# Mutating a nanobody against a Variovorax HPF/RaiA protein

Target, an HPF/RaiA family ribosome-associated protein from Variovorax (possibly a single domain of it): MEIHINTGNGMENKTTLETWADSEIRRTLGRFSDDVHRIEVHLSDENSGKGGADDKRCVIEAHVTQLPAVAVTHQASSVDEAFRGAESKARRALDSLLGKHKEHRDHTSIRTQPEVLED

Starting binder, a nanobody (VHH): QVQLVESGGGLVQAGGSLRLSCAASGSVSSIGGMGWYRQAPGKQRDFLAVILDTGSTGYADSVKGRFTISRDNAKNTAYLQMNSLKVEDTAVYYCAAIRRGSPYPGYWGQGTQVTVSS

In silico complex, binder last:
């Protein structure tokens, strides 16, 4: 599973933020690595140089093998909150998508029971 | 509360090597990562390297290939191996600790001087 972290212009401490975000994605979404071949994270400041609440944005795109990609967005007043919100959304979306897919695949790929299993 | 104590600074000739150490004490279970920064006189404090409790590392472009961050979890100590040192590496080097669950430094050491002579 490849992880690409992109920080927009105006973001501070980019290397530390990118290293932290990569590590967090591996910790929380790494269990999907059999099915997800690439995760892209985009972190940005939507109101660069202007005042406003919830000016940090995180987009997570998960590219799933032989399934539609998952894309989620979250905005918050801090980078870590924007990331946490998007991460939670991505986890739930992947659980739903791959949970249904895994149940169907597991049902049809059980090799120790020659009987046909009902869906 | 976390206390950080840097050591290993000093005078070194250009082209030489030096290893910095940063020992953490206090509430060490709250640490999610450790990093190294430096500040030359009249300059802003610059990021150099970070290592997270997961083992993930990140480096500033200016030191990639010359500096290596590592840690010993049993000693709660982070290290910065600095090779191929240049006069422009002369600065006060600071250790930082990152709180678990945050991307930002929460604690700072007092710094150790590194001086690279030509």
């Amino acid at each position: 599973m490849e992880i690409h972290i992109n920080t927009g212009n105006g973001m501070e401490n980019k290397t530390t933020l990118e290293t932290w975000a990569d590590s967090e994605i591996r910790r929380t979404l790494g269990r999907f690595s059999d099915d997800v071949h690439r995760i892209e994270v985009h972190l940005s400041d939507e109101n660069s140089g202007k005042g406003g609440a919830d000016d940090k944005r995180c987009v997570i795109e998960a590219h799933v093998t032989q399934l539609p990609a998952v894309a989620v967005t979250h905005q918050a007043s801090s980078v870590d909150e924007a990331f946490r919100g998007a991460e939670s959304k991505a986890r739930r979306a992947l659980d739903s998508l791959l949970g249904k897919h895994k149940e169907h695949r597991d049902h049809t790929s059980i090799r120790t029971q020659p009987e046909v299993l009902e869906d | 509360q976390v206390q950080l104590v840097e050591s290993g600074g000093g005078l070194v000739q250009a082209g030489g090597s030096l290893r910095l150490s940063c020992a953490a004490s206090g509430s060490v279970s709250s640490i999610g990562g450790m990093g190294w920064y430096r500040q030359a006189p009249g300059k802003q404090r610059d990021f150099l390297a970070v290592i997270l409790d997961t083992g993930s590392t990140g480096y500033a472009d200016s030191v990639k290939g010359r500096f290596t961050i590592s840690r010993d979890n049993a000693k709660n100590t982070a290290y910065l191996q600095m090779n191929s040192l240049k006069v422009e590496d002369t600065a006060v080097y600071y250790c930082a600790a990152i709180r678990r669950g945050s991307p930002y430094p929460g604690y700072w050491g007092q710094g150790t001087q590194v001086t690279v002579s030509s």

The site was a mostly helical patch of the target, taking in the stretch from Thr15 to Arg26 and, further along the chain, Val79, Asp80 and Arg84. The nanobody met it with CDR2, CDR3 and framework residue Phe47. Residues are numbered sequentially along each chain, not by an antibody scheme.

All structures were computer models, and all effects on binding were predicted from them rather than measured.

## 1. Thr54 to Asp

Binder Thr54, in CDR2, hydrogen-bonded to target Ser23. Set against the starting design, the Asp mutant was predicted to bind better, and it became the best design so far.

Asp54 kept the hydrogen bond, so the contacts alone did not explain the gain. A carboxylate is a strong acceptor, and its charge may have suited the target's nearby Arg26 and Arg27.

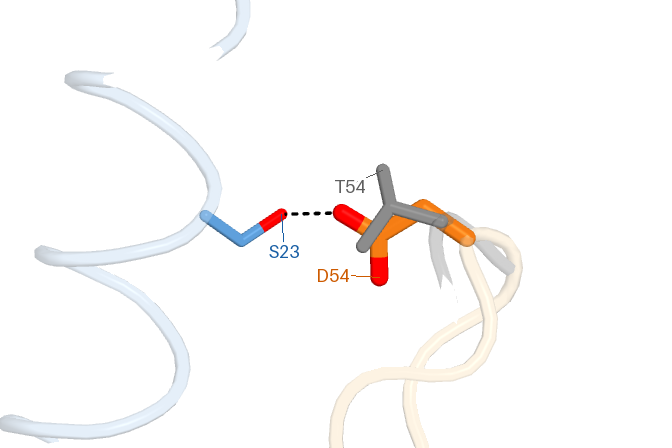
Thr54 to Asp beside target Ser23, with the old side chain gray, the new one orange and target residues blue. These views use one predicted model apiece and draw its polar contacts as dashes; some don't hold up in repeat predictions, and the text doesn't count them.

## 2. Ile98 to Glu

Binder Ile98, in CDR3, only grazed target Thr16. With Glu in its place, predicted affinity fell sharply, and Ile stayed.

The mutant could not be placed on the target with confidence. A charge may have been costly in a partly sheltered spot, or may have disturbed the base of the loop.

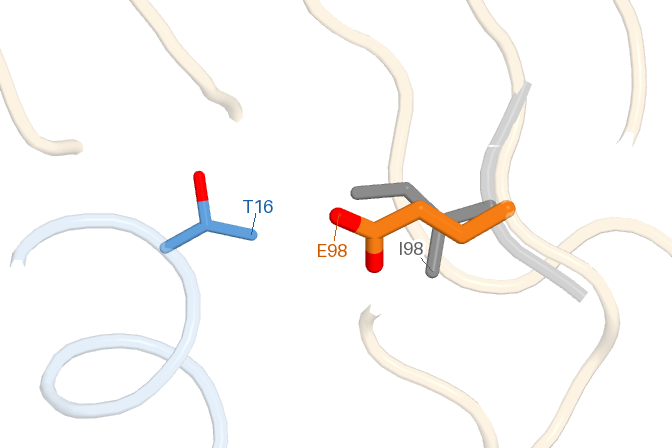
Ile98 to Glu, overlaid on the earlier design's pose, with target Thr16.

## 3. Ser102 to Lys

Binder Ser102, in CDR3, now made only light contact with target Trp20. Lys was predicted to benefit binding and was carried forward.

Lys102 formed a salt bridge with target Asp80 and a backbone hydrogen bond to Trp20, like one Ser had made in the starting design. The longer side chain probably helped by reaching Asp80.

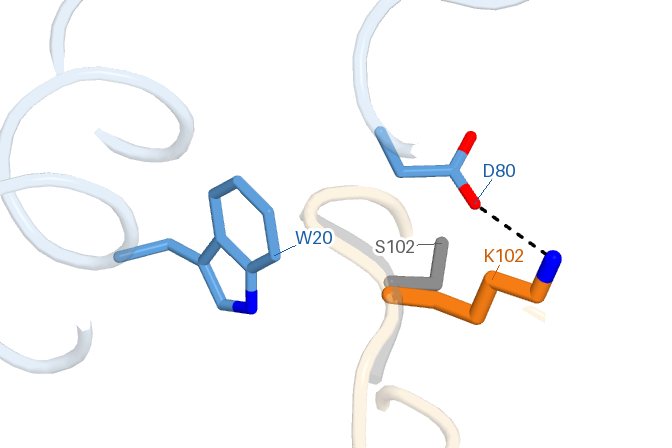
Ser102 to Lys with target Trp20 and Asp80.

## 4. Tyr59 to Gln

Binder Tyr59, at the end of CDR2, brushed target Thr15. Against the best design so far, the Gln mutant's predicted binding was indistinguishable, so Tyr was kept.

Gln59 touched Thr15 just as lightly, suggesting that the aromatic ring had added little.

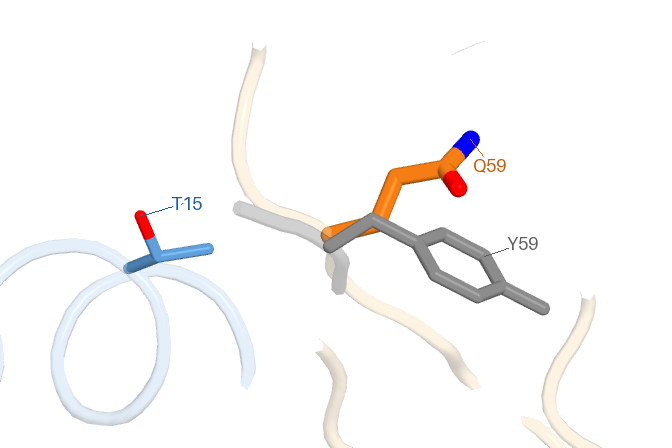
Tyr59 to Gln near target Thr15.

## 5. Tyr59 to Ile

The same binder tyrosine, at the fringe of target Thr15, was changed to a branched hydrophobic residue. Predicted affinity held, and the mutation was not adopted.

Ile59 also made only marginal contact with Thr15. The position seemed too peripheral for polarity to matter.

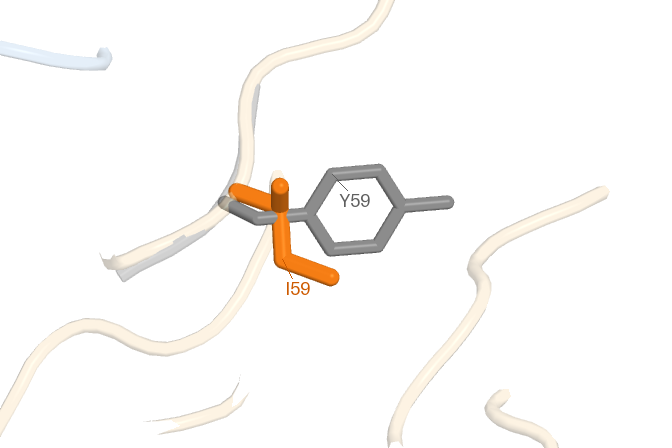
Tyr59 to Ile, with no target residue close enough to be drawn.

## 6. Ile98 to Leu

Binder Ile98, lightly touching target Thr16, was replaced by its isomer. Leu was predicted to improve binding and joined Asp54 and Lys102 in the best design so far.

Leu98 still only grazed Thr16, and the backbone hydrogen bond from binder Lys102 to target Trp20 disappeared, so the contacts did not account for the gain. Leu may have fitted the loop base better while preserving the nonpolar character that Glu had removed.

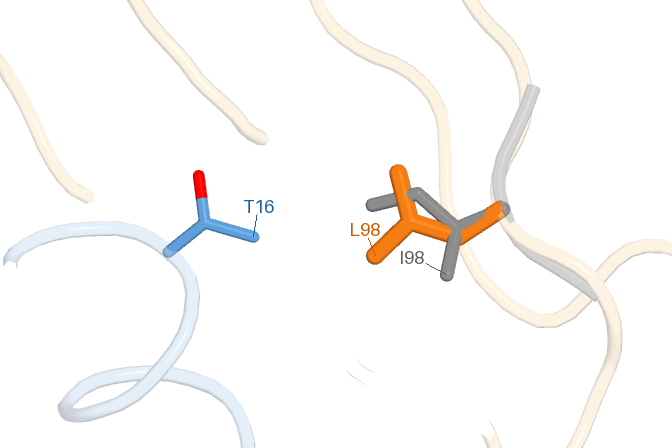
Ile98 to Leu near target Thr16.

## 7. Lys102 to Phe

Binder Lys102 held a salt bridge with target Asp80. The Phe mutant was predicted to bind about as well as the best design so far, and Lys remained.

Phe102 rested against Asp80, and binder Gly101 gained a backbone hydrogen bond to target Arg84. These contacts may have offset the lost salt bridge, so a positive charge appeared optional.

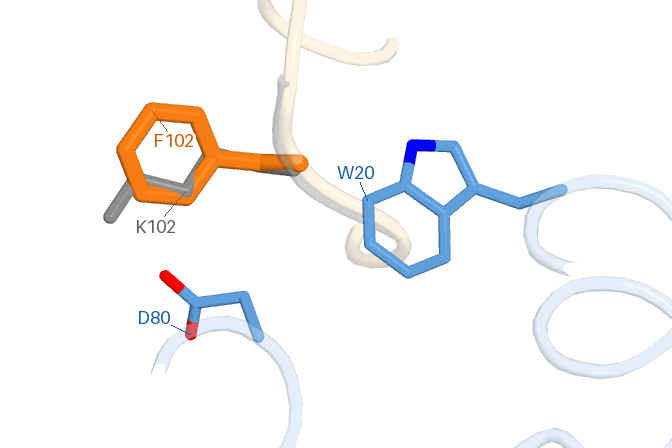
Lys102 to Phe with target Trp20 and Asp80.

## 8. Pro103 to Arg

Binder Pro103, in CDR3, nestled against target Leu17, Trp20 and Asp80. Putting Arg there greatly lowered predicted affinity, and Pro was retained.

No reliable binding arrangement emerged. Although Asp80 offered an opposite charge, Arg was probably too long and polar for this largely hydrophobic niche, and it lacked proline's rigidity.

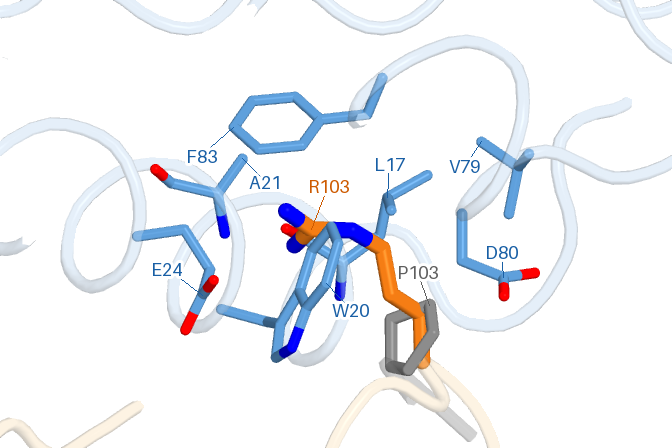
Pro103 to Arg, overlaid on the earlier pose, among target residues including Leu17, Trp20, Val79 and Asp80.

## 9. Leu52 to His

Binder Leu52, in CDR2, lay against target Thr19 and Trp20. His was predicted to be highly detrimental to binding and was discarded.

The model gave no trustworthy complex. A flat, polar imidazole was presumably a poor substitute for leucine against the threonine methyl and the tryptophan ring.

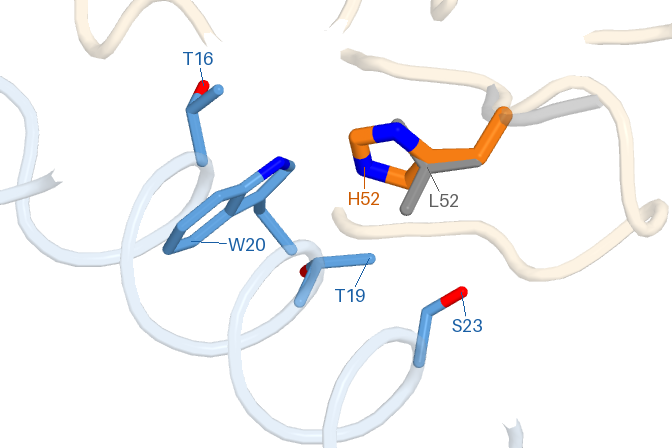
Leu52 to His, overlaid on the earlier pose, with target Thr16, Thr19, Trp20 and Ser23.

## 10. Lys102 to Ser

Binder Lys102, paired with target Asp80, was returned to its starting identity. The mutant's predicted binding was inferior to that of the best design so far, so Lys stayed.

Ser102 only skimmed Trp20 and Asp80, and binder Tyr104 lost its hydrogen bond to Asp80. Together with the Phe result, this suggested that the position needed enough bulk to engage Asp80, whether by charge or by close contact.

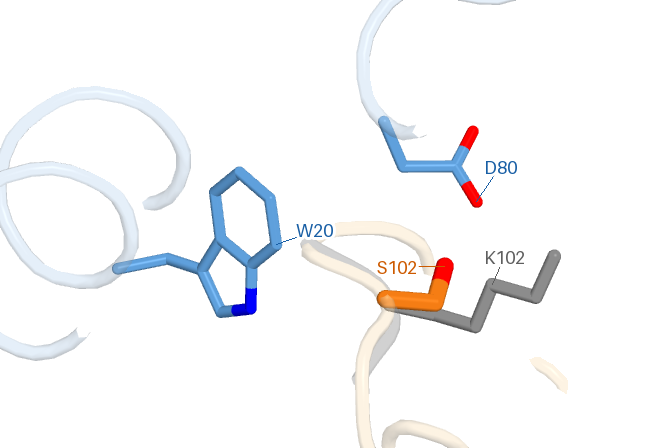
Lys102 to Ser with target Trp20 and Asp80.

## 11. Gly58 to His

Binder Gly58, in CDR2, had faint contact with target Thr15 and Thr19. With His introduced, predicted affinity dropped steeply, and Gly was kept.

The mutant had no convincing placement on the target. Glycine's faint contact may have reflected a gap too narrow for a ring.

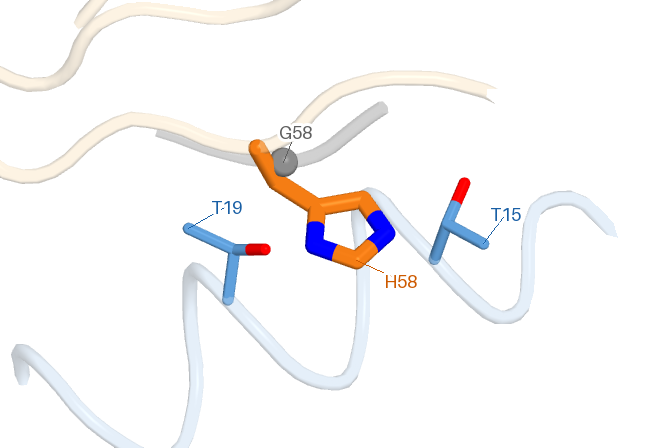
Gly58 to His with target Thr15 and Thr19.

## 12. Asp54 to Tyr

Binder Asp54 hydrogen-bonded to target Ser23. Tyr was predicted to weaken binding and was not carried forward.

Tyr54 leaned against target Arg27 and no longer bonded to Ser23. That contact apparently did not make up for losing a short, polar partner for the serine.

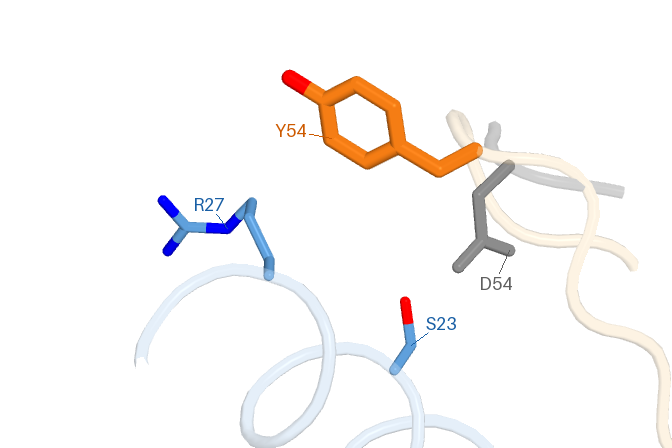
Asp54 to Tyr with target Ser23 and Arg27.

## 13. Gly58 to Ser

Binder Gly58, just touching target Thr15 and Thr19, received a small polar side chain. Compared with the best design so far, the mutant was predicted to bind far worse, and Gly remained.

Ser58 pressed against Thr19 and hydrogen-bonded to it, but binder Val50 lost contact with target Thr16. Even this small addition may have pushed the nanobody away from the helix.

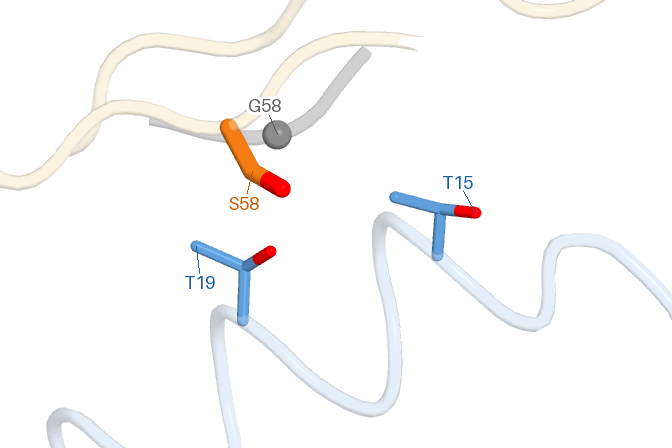
Gly58 to Ser with target Thr15 and Thr19.

## 14. Tyr59 to Asn

Binder Tyr59, with its glancing contact to target Thr15, was swapped for a short amide. Predicted affinity stayed about level, and Tyr was left in place.

Asn59 likewise brushed Thr15, while binder Lys102 settled against target Asp80 without evident benefit. As with Gln and Ile, the side chain at 59 seemed to matter little.

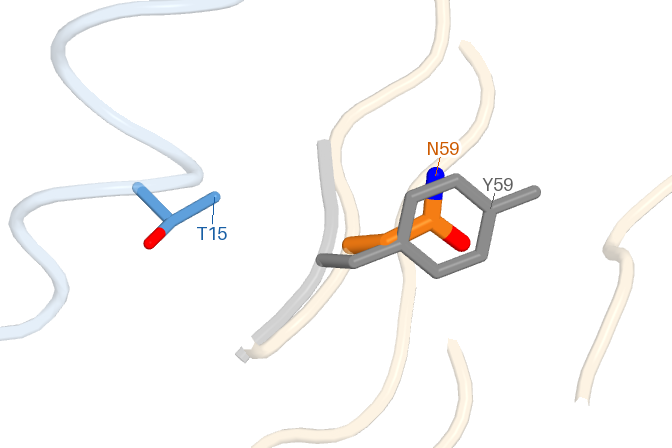
Tyr59 to Asn near target Thr15.

## 15. Leu52 to Gly

Binder Leu52, which covered target Thr19 and Trp20, had its side chain removed. The mutation was predicted to harm binding severely and was dropped.

The complex could not be modelled confidently. Since neither His nor Gly substituted for it, leucine's nonpolar bulk was probably what this surface needed.

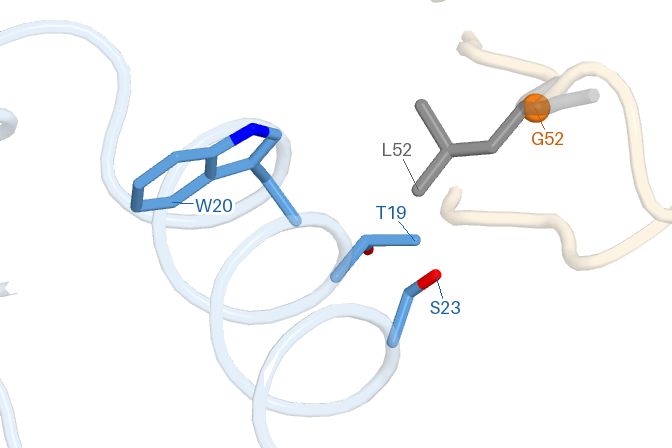
Leu52 to Gly, overlaid on the earlier pose, with target Thr19, Trp20 and Ser23.

## 16. Pro103 to Leu

Binder Pro103, seated among target Leu17, Trp20 and Asp80, was exchanged for a larger nonpolar residue. The mutant's predicted binding was far inferior to that of the best design so far, so Pro stayed.

Its position on the target was uncertain. Hydrophobicity alone was evidently not enough, which pointed to proline's compact shape or its restraint of the backbone.

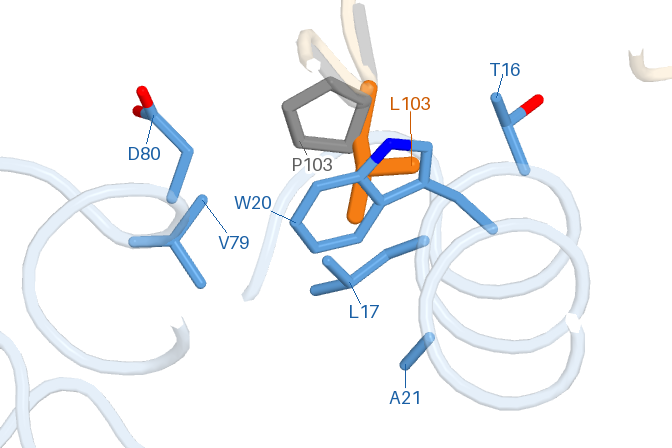
Pro103 to Leu, overlaid on the earlier pose, among target residues including Leu17, Trp20, Val79 and Asp80.

## 17. Pro103 to Asn

Binder Pro103, in the same niche of target Leu17, Trp20 and Asp80, was replaced by a small polar residue. Predicted affinity plunged, and the mutation was set aside.

Again no dependable complex appeared. Charged, nonpolar and polar replacements had all fared alike, suggesting that the ring both filled the niche and shaped CDR3.

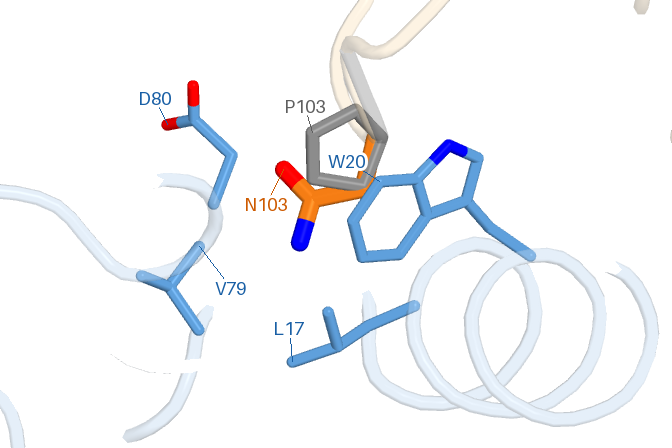
Pro103 to Asn, overlaid on the earlier pose, with target Leu17, Trp20, Val79 and Asp80.

## 18. Gly58 to Val

Binder Gly58, in slight contact with target Thr15 and Thr19, was given a branched nonpolar side chain. Val was predicted to be strongly detrimental to binding, and Gly was retained.

Val58 sat against target Thr15, Thr16 and Thr19, but binder Phe47 lost Thr15, and binder Val50 lost Thr16 and Thr19. As with Ser, the side chain seemed to act as a wedge, gaining contacts at its neighbors' expense.

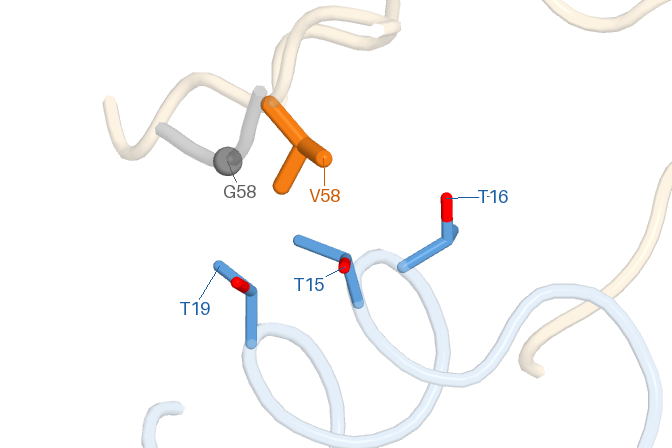
Gly58 to Val with target Thr15, Thr16 and Thr19.

## The best design

The best design overall was mutant 6, carrying Thr54 to Asp, Ile98 to Leu and Ser102 to Lys. It was predicted to bind far better than the starting nanobody, with moderate confidence in the modelled interface.

Final sequence: QVQLVESGGGLVQAGGSLRLSCAASGSVSSIGGMGWYRQAPGKQRDFLAVILDDGSTGYADSVKGRFTISRDNAKNTAYLQMNSLKVEDTAVYYCAALRRGKPYPGYWGQGTQVTVSS

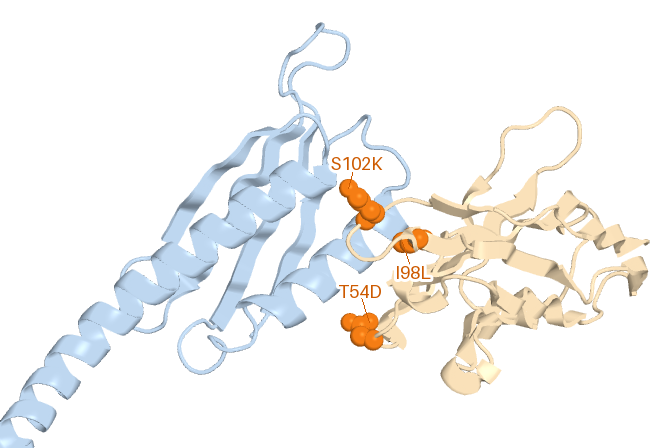
The final complex, with the target pale blue, the binder pale orange and the side chains that differ from the start as orange spheres.

## What this target wants from a binder

The predictions favored a close, nonpolar fit along the target helix. Binder Phe47 and Val50, never mutated, covered target Thr15, Thr16 and Thr19, while binder Leu52 lay on Thr19 and Trp20. Binder Gly58 appeared to leave room for that approach, and binder Pro103 filled the niche by target Leu17, Trp20 and Asp80.

Around this core, the predictions favored a short acidic residue at binder position 54, facing target Ser23, and Leu at binder position 98. Binder position 102 did best with a side chain large enough to engage target Asp80, either Lys or Phe, with binder Tyr104 hydrogen-bonding to the same aspartate in the final design. Binder position 59 tolerated every replacement tried.

They disfavored adding a side chain at binder position 58, replacing Pro103, making position 52 polar or empty, and placing Glu at 98, Tyr at 54 or Ser at 102. New contacts were not expected to help when they displaced those already lining the helix.